# A nanobody on the helices of an ACD6-like protein

The surface this nanobody covers is a helical patch on the ACCELERATED CELL DEATH 6-like protein of Typha angustifolia. It combines greasy leucines and a tryptophan with acidic and basic side chains. All structures and binding outcomes here come from computation, not measurement.

Target sequence, possibly one domain of the protein: MRKKLFKLAMQDKWEEVIEIYKNNPQVQGENLTRAKGTTLHVAISAGKEDVALQLLLEVSKENVEKILKTKNETLSTPLHVAASHGMHRACWNMAERCPTLVTTERNRRGETPLFTAARHGKEDAFFALERWVQRVNPPPKDMRKRDVTHCRREEDGNSILHFAILGEYLGLANEIIEL

Starting nanobody: DVQLVESGGGLVQAGGSLRLSCAASGFTFSDYTMYWGRQAPGKGREWVSGIDAFRGTTAYASSVKGRFTISRDNAKNTLYLQMNNLKPEDTALYYCVKAKFYDDYLTEKLLDLAYWGQGTQVTVSS

A model of the two together, with the target as the first chain:
Amino acid sequence: MRKKLFKLAMQDKWEEVIEIYKNNPQVQGENLTRAKGTTLHVAISAGKEDVALQLLLEVSKENVEKILKTKNETLSTPLHVAASHGMHRACWNMAERCPTLVTTERNRRGETPLFTAARHGKEDAFFALERWVQRVNPPPKDMRKRDVTHCRREEDGNSILHFAILGEYLGLANEIIEL
Amino acid sequence: DVQLVESGGGLVQAGGSLRLSCAASGFTFSDYTMYWGRQAPGKGREWVSGIDAFRGTTAYASSVKGRFTISRDNAKNTLYLQMNNLKPEDTALYYCVKAKFYDDYLTEKLLDLAYWGQGTQVTVSS
């Protein structure tokens, strides 16, 4: 099943991929290859945001957390890949289904999906995810108690603002400062 | 548990006006682009108008532009369609429509992947 799905995806036969995915829930959480990740990872990496959204619709409420927390070779969830590609619609819809994805899952570089969006300068994806962060963990009235660990890369502690400035994404840097 | 309940349809003479309402529940209304669709007798479903969630940007089918006005009241979770200068060809079952996933497109791209209400009948006599 996994090899058939991957072959169809590489042939750009996404309507057949969606149909098999819908009818075979057991494959939804499986990596299609060791390196490329689940069907969601493959669709997102291929630039097929509308396909990814259709695939997400076929995931049950019971299984969605497990499927969306599945990591590829770089330890990236589907949300990390969507964030790096600037796919703000996919980011919003995955975060809606499983809001903890935005702040708790880190890839091989130690980055949350929010951090990954910022590092790639993907403003629309970043703000889609930040809205979900605020809904799940509203800022306390005492800002000294604000938890911002999701904004730092585990390996070196660099902040989202640091990378926005280094990457010359001044529009994004200004938006981060105003948060 | 998405529910879309349309009202305000009826019989009206050509040149008249109606205002449709859609009460929405089961989702965060203020986050979603909303649409009106219609189905004339013996025809397929047709996109009429859309309004986005955040900017209030609107779009209209060419057949209704200038005559119909879409609006929303996020505090009341209600979508509206003001229909003026109605014509017999506007006779249709009118539907409130929500895409199954978040999207900011205003046009018909997502009608096949949407929740449709039960509809409210609009009949325009000559």
């Amino acid at each position: 099943m996994r090899k058939k799905l991957f072959k169809l995806a590489m042939q750009d036969k996404w309507e057949e991929v969606i149909e098999i995915y819908k009818n075979n829930p057991q494959v939804q959480g499986e990596n299609l290859t060791r390196a490329k990740g689940t069907t969601l990872h493959v669709a997102i990496s291929a630039g097929k945001e509308d396909v990814a959204l259709q695939l997400l619709l076929e995931v049950s409420k019971e299984n969605v957390e497990k499927i969306l927390k599945t990591k590829n070779e770089t330890l990236s969830t589907p949300l990390h890949v969507a964030a790096s590609h600037g796919m703000h619609r996919a980011c919003w819809n995955m975060a809606e289904r499983c809001p903890t994805l935005v702040t708790t899952e880190r890839n091989r570089r130690g980055e949350t999906p929010l951090f990954t969006a910022a590092r790639h300068g993907k403003e629309d994806a970043f703000f889609a995810l930040e809205r979900w962060v605020q809904r799940v963990n509203p800022p306390p009235k005492d800002m000294r108690k604000r938890d911002v660990t999701h904004c730092r890369r585990e390996e070196d502690g660099n902040s989202i603002l640091h990378f926005a400035i280094l990457g010359e994404y001044l529009g994004l840097a200004n938006e981060i400062i105003e948060l | 548990d998405v529910q879309l309940v349309e009202s305000g349809g009826g019989l009206v003479q050509a040149g008249g006006s109606l205002r449709l309402s859609c009460a929405a529940s089961g989702f965060t209304f203020s986050d979603y682009t909303m649409y009106w669709g219609r189905q004339a007798p013996g025809k397929g479903r047709e996109w009429v108008s859309g309004i986005d969630a955040f900017r209030g940007t609107t779009a209209y089918a060419s057949s209704v532009k200038g005559r119909f006005t879409i609006s929303r009241d996020n505090a009341k979770n209600t979508l509206y369609l003001q229909m003026n200068n109605l014509k017999p060809e506007d006779t249709a079952l009118y539907y409130c429509v929500k895409a199954k996933f978040y999207d900011d497109y205003l046009t018909e791209k997502l009608l096949d992947l949407a929740y449709w209400g039960q509809g409210t009948q609009v009949t325009v006599s000559s």

Numbering runs sequentially along each chain, without an antibody scheme. At the start, the binder's CDR3 loop stretches from the target's L53 and L57 across to R89 and W92, while CDR1 meets W92, E96 and R135. In each step, a script applies one or more swaps to the best design so far, the incumbent.

## CDR3 against the target's R89 and W92

Step 1 is Y102->W, and the predicted hold on the target is far looser. The binder's Y102 rests against the target's R89 and W92, with a backbone hydrogen bond to N93. With tryptophan there, no reliable pose emerges, so there are no new contacts to explain the loss.

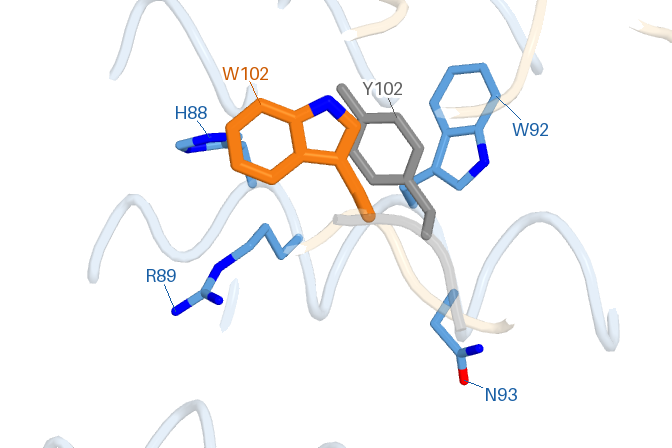
Y102->W beside the target's H88, R89, W92 and N93, with the old side chain gray, the new one orange and target residues blue. Each close-up shows one of several predicted models, with close polar atoms joined by dashes; the text counts only contacts that most of the models share.

Carrying Y105->R in step 2, the binder is predicted to interact far more strongly and becomes the incumbent. The tyrosine lay against the target's R89. Arginine does too, despite the like charge, and adds a salt bridge to the target's D50, probably the source of the gain. Meanwhile the binder's K109 gives up its own bridge to D50, and its D104 forms one with R89.

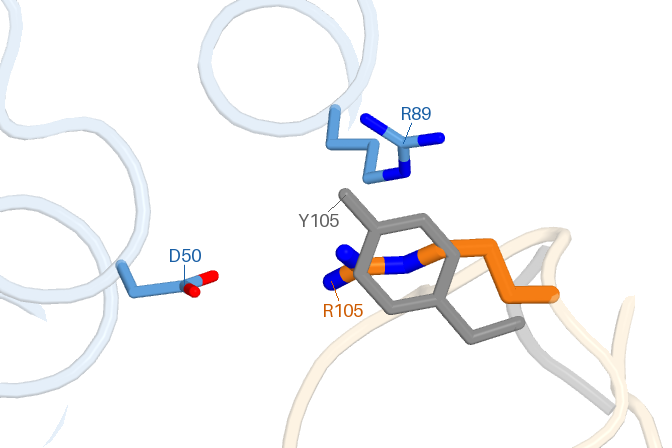
Y105->R with the target's D50 and R89.

Now for step 3, Y102->G, which hurts predicted binding badly. The incumbent's tyrosine leans on the target's W92 and bonds to N93 through its backbone. The variant has no dependable pose, perhaps because glycine removes the packing surface and makes the loop floppier.

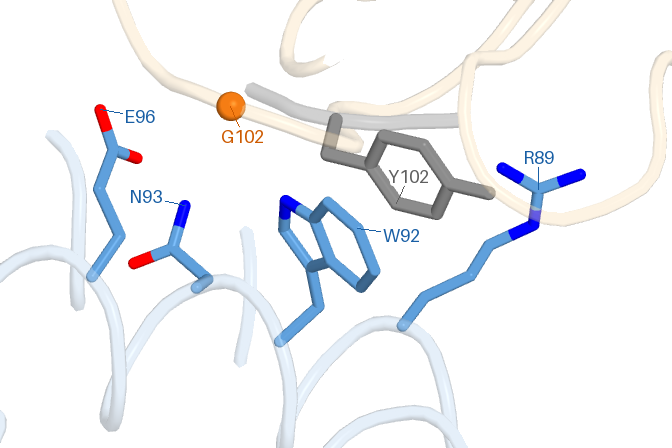
Y102->G near the target's R89, W92, N93 and E96.

In step 4, computed binding strength for R105->W is far below the incumbent's. Arginine paired with the target's D50 and lay along R89, whereas the tryptophan variant finds no convincing pose. A bulky, neutral ring cannot form that salt bridge, which may be part of the trouble.

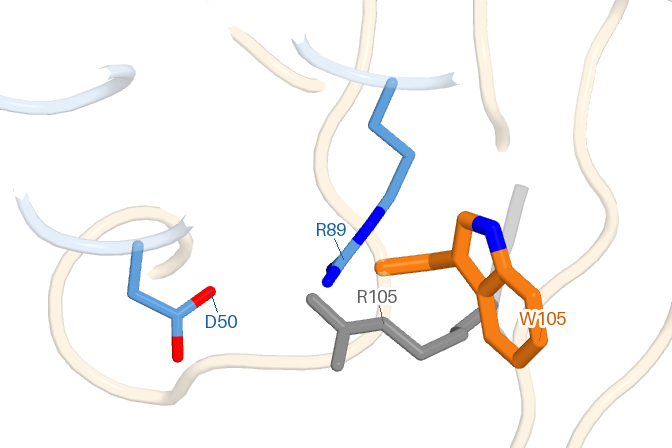
R105->W with the target's D50 and R89.

## CDR1 and the middle of CDR3

Step 5 brings Y32->N + T33->V + Y102->W. The modelled hold is far tighter, and all three swaps carry forward. In CDR1, Y32's hydrogen bond to the target's E96 disappears, and neither N32 nor V33 makes steady contact. The binder's W102 keeps the backbone bond to N93 and spreads its larger ring over H88 and R89 as well as W92.

That broader packing plausibly helps, but the same swap fared badly in step 1, before R105 and these CDR1 changes. No single swap can take the credit.

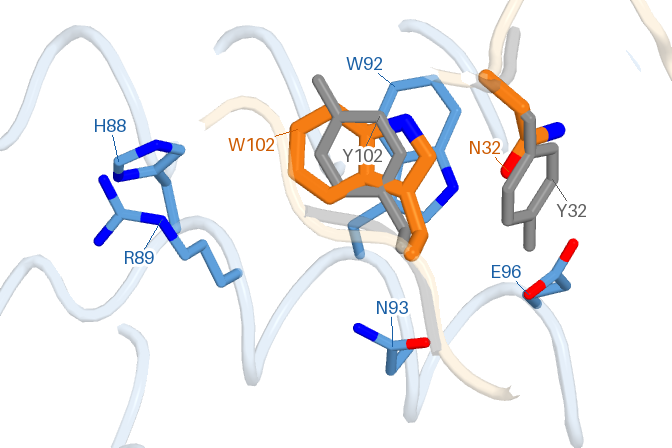
Y102->W and Y32->N with the target's H88, R89, W92, N93 and E96.

With D31->T in step 6, the predicted interaction is far weaker than the incumbent's. The binder's D31 touches the target's W92 and forms salt bridges with R131 and R135. Neutral threonine cannot keep those bridges, and no trustworthy pose remains, which suggests this incumbent relies on the aspartate.

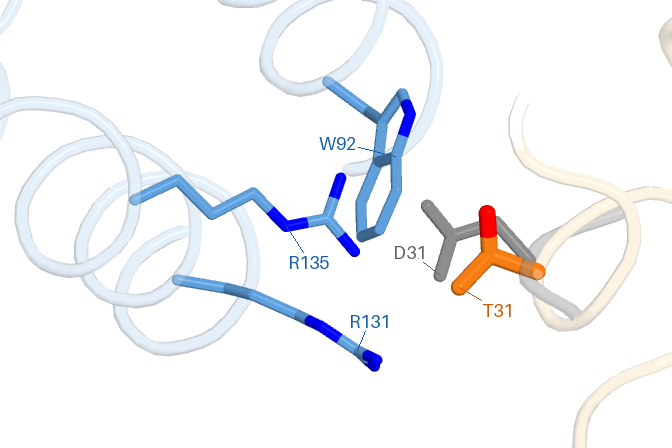
D31->T near the target's W92, R131 and R135, with the variant laid onto the earlier design's pose.

## From the target's leucines to its charged residues

Step 7, F101->Y + R105->H, sets predicted binding back a long way. The binder's Y101 still covers the target's L53 and L57 and now reaches N93. H105 lies against R89 and hydrogen-bonds to it, but the bridge to D50 is gone. The pose shifts, and the binder's D104 loses its bridge to R89. Lost charge pairing is a likely cause, though a new hydroxyl near the leucines could contribute.

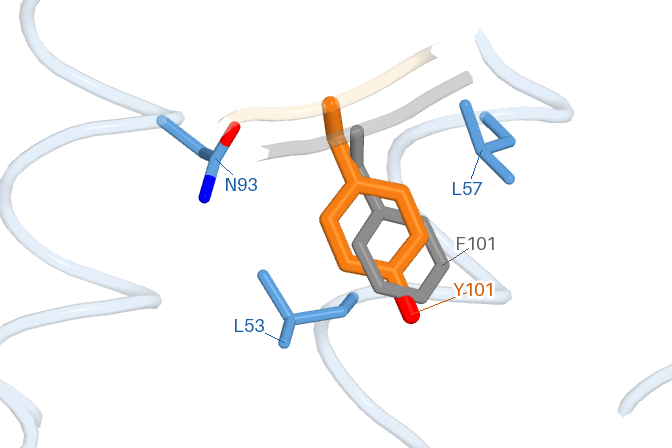
F101->Y with the target's L53, L57 and N93.

For D104->S + R105->V in step 8, expected binding strength is far lower. The binder's D104 engaged the target's H88 and R89, while R105 paired with D50. Serine and valine are short and uncharged, so neither can supply a salt bridge. That may be why the variant has no reliable pose.

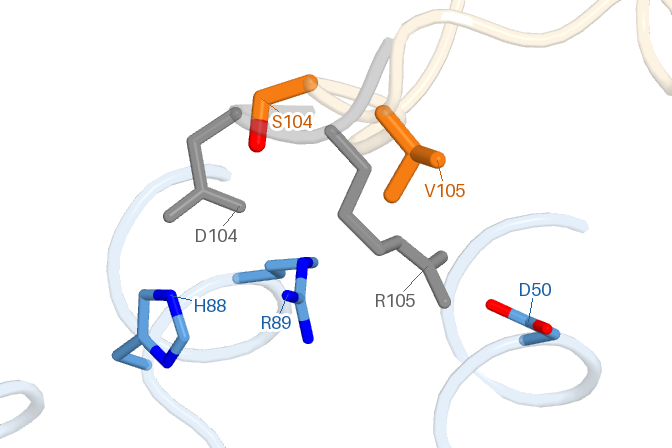
D104->S + R105->V near the target's D50, H88 and R89, with the variant laid onto the earlier design's pose.

Step 9 makes D31->I + F101->L + W102->V, and the computed hold is much looser. The binder's I31 touches the target's W132, giving up W92 and the bridges to R131 and R135. L101 stays on the leucines and reaches N93, while V102 keeps W92 and N93 but loses H88 and R89. Elsewhere, the binder's T28 gains contact with R135 and its L113 leaves Q54. Smaller side chains and lost charge may both matter.

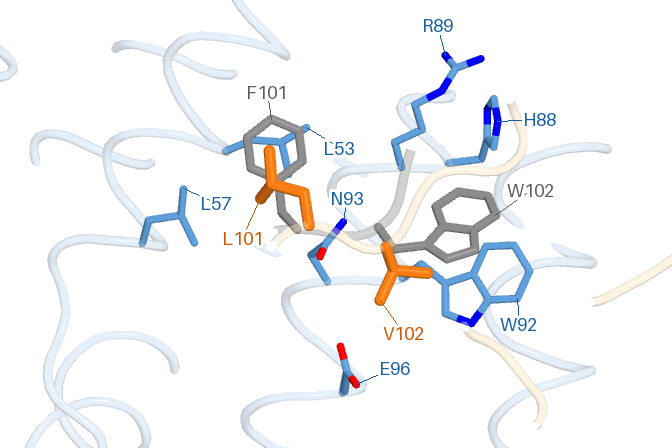
F101->L and W102->V with the target's L53, L57, H88, R89, W92 and N93.

## Around the edges of the patch

Carrying D31->T + A99->L in step 10, the binder is predicted to interact more strongly and takes over as incumbent. T31 stays against the target's W92 without the bridges to R131 and R135. Position 99, in CDR3, has no steady target contact before or after.

Since D31->T alone fared so badly on the same incumbent in step 6, A99->L makes the difference here. The contacts do not show how, though leucine might brace the binder's loops from within.

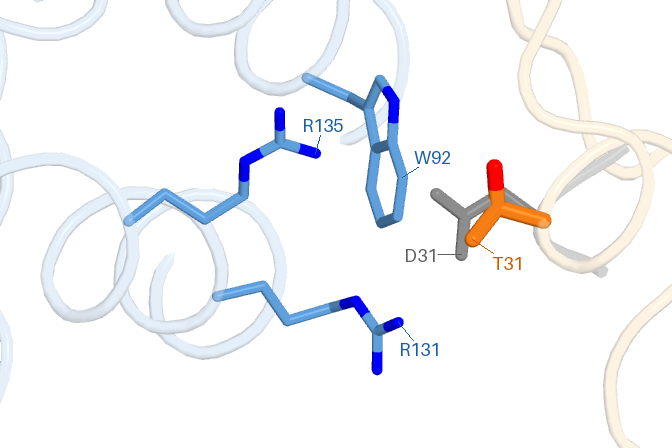
D31->T with the target's W92, R131 and R135.

Next is step 11, L113->T, which hurts modelled binding. The binder's L113, late in CDR3, sits against the target's Q54, whereas the shorter, more polar threonine only grazes L57. The binder's F54 in CDR2 also loses contact with R131, and its K100 with L57. Leucine may therefore help seat the wider interface.

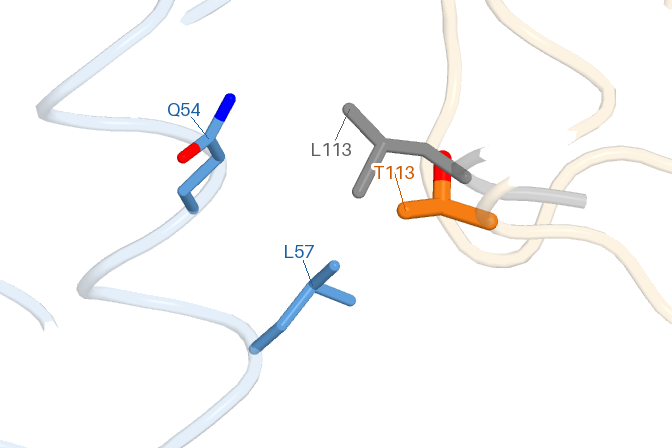
L113->T with the target's Q54 and L57.

In step 12, predicted binding strength for R105->Q falls below the incumbent's. Arginine engaged the target's D50 and R89, but glutamine makes no steady contact. The binder's D104 also loses its bridge to R89, although D103 now rests against that residue. Polarity without arginine's reach and charge appears to be a poor substitute.

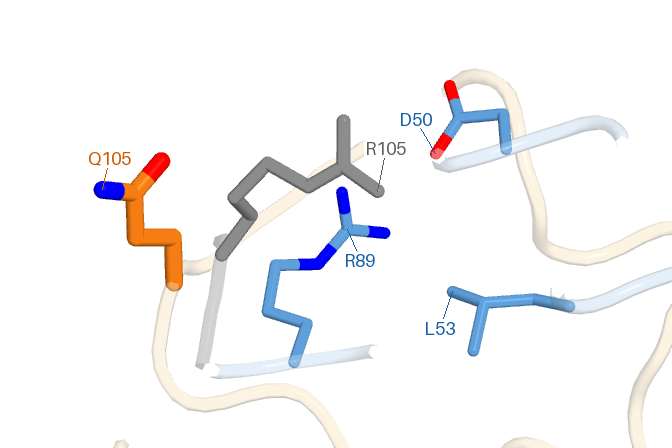
R105->Q near the target's D50, L53 and R89.

Step 13 is T31->Q, and the predicted hold is about the same, so the incumbent keeps T31. Both side chains lie against the target's W92, and glutamine's extra length apparently finds nothing more to use.

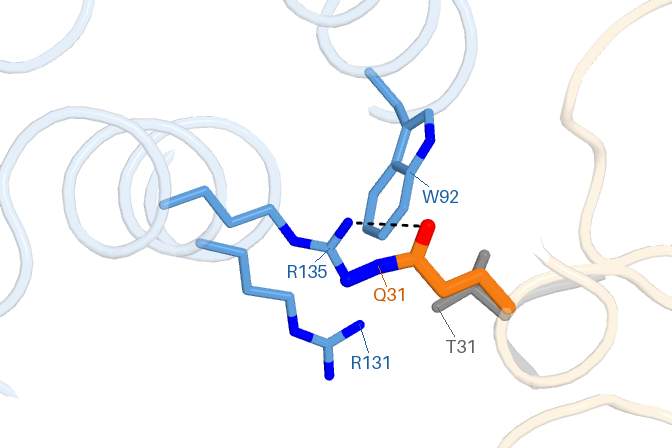
T31->Q with the target's W92, R131 and R135.

## The loops around the target's H88, R89 and W92

With T31->H + F54->L + D104->Y in step 14, the computed interaction is far weaker. In the incumbent, T31 and F54 both touch the target's W92, F54 also meets R131, and D104 engages H88 and R89. The variant has no credible pose. Losing an aromatic ring and an acid could each be costly, but the effects cannot be separated.

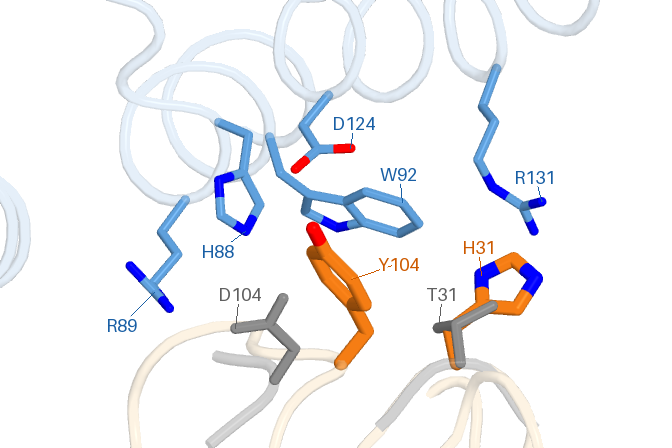
D104->Y and T31->H near the target's H88, R89, W92 and R131, with the variant laid onto the earlier design's pose.

Consider step 15, W102->F + R105->W, which does great harm to predicted binding. It shrinks the ring covering the target's H88, R89 and W92 and removes the partner of D50, leaving no dependable pose. R105->W was already damaging alone in step 4, so this says little about phenylalanine.

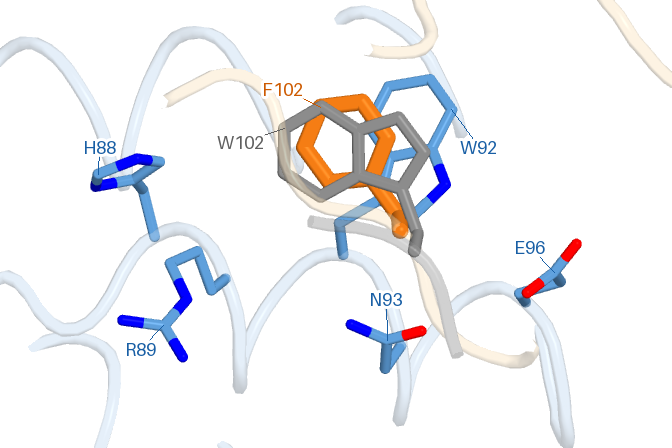
W102->F with the target's H88, R89, W92, N93 and E96.

For F101->Q + D104->N + R105->Y in step 16, expected binding strength is far lower. The old contacts with the target's L53, L57, H88, R89 and D50 give way to a different pose. The binder's Q101 brushes R152 and G157, N104 touches T149 and bonds backbone to backbone with V148, and Y105 rests on K145 and D147. Removing a greasy ring and two charges together probably leaves too little to favor the original site.

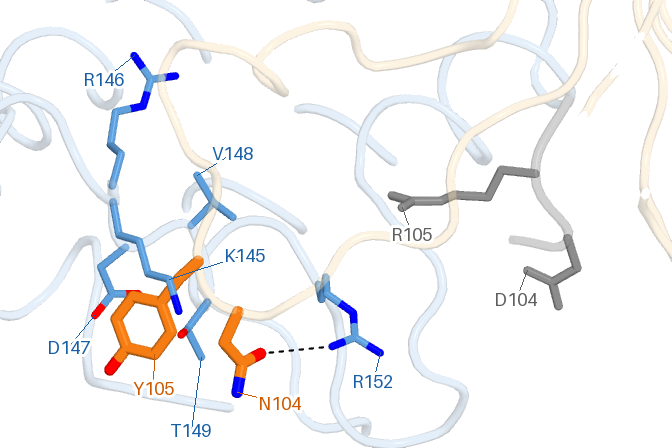
D104->N and R105->Y near the target's K145, D147, V148, T149 and R152, with the old binder laid onto the new pose.

## What this surface asks of a binder

The best design is the one from step 10, carrying D31->T + Y32->N + T33->V + A99->L + Y102->W + Y105->R. It is predicted to bind far better than the start, with a confidently modelled interface.

Its sequence: DVQLVESGGGLVQAGGSLRLSCAASGFTFSTNVMYWGRQAPGKGREWVSGIDAFRGTTAYASSVKGRFTISRDNAKNTLYLQMNNLKPEDTALYYCVKLKFWDDRLTEKLLDLAYWGQGTQVTVSS

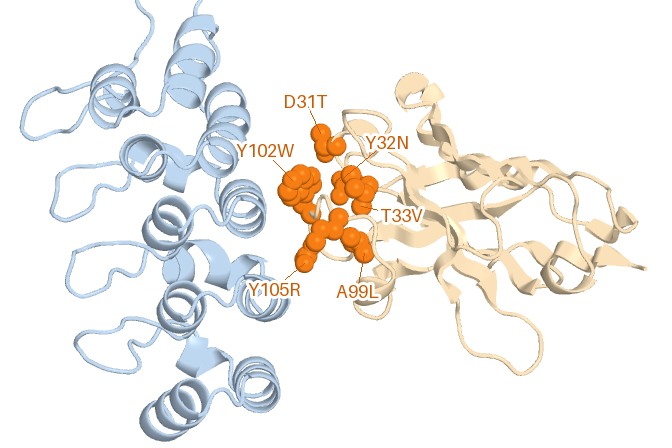
The final complex, with the target pale blue, the binder pale orange and side chains that differ from the start as orange spheres.

The predictions favor an interface carried by CDR3. Position 105 does best with arginine, long and positive enough to pair with the target's D50, while the acids D103 and D104 pair with the target's R89. A large aromatic at 102 covers H88, R89 and W92, although tryptophan succeeds only alongside R105 and the CDR1 swaps.

Around that core, the favored design keeps nonpolar packing: F101 on the target's leucines, L113 on Q54 and F54 on W92 and R131. The case for keeping F101, F54 and D104 rests on their contacts and on combined swaps only. With L99 in place, position 31 accepts threonine or glutamine against W92.

The predictions argue against neutral replacements for R105, glycine at 102, threonine at 113, and giving up D31 without the supporting leucine at 99.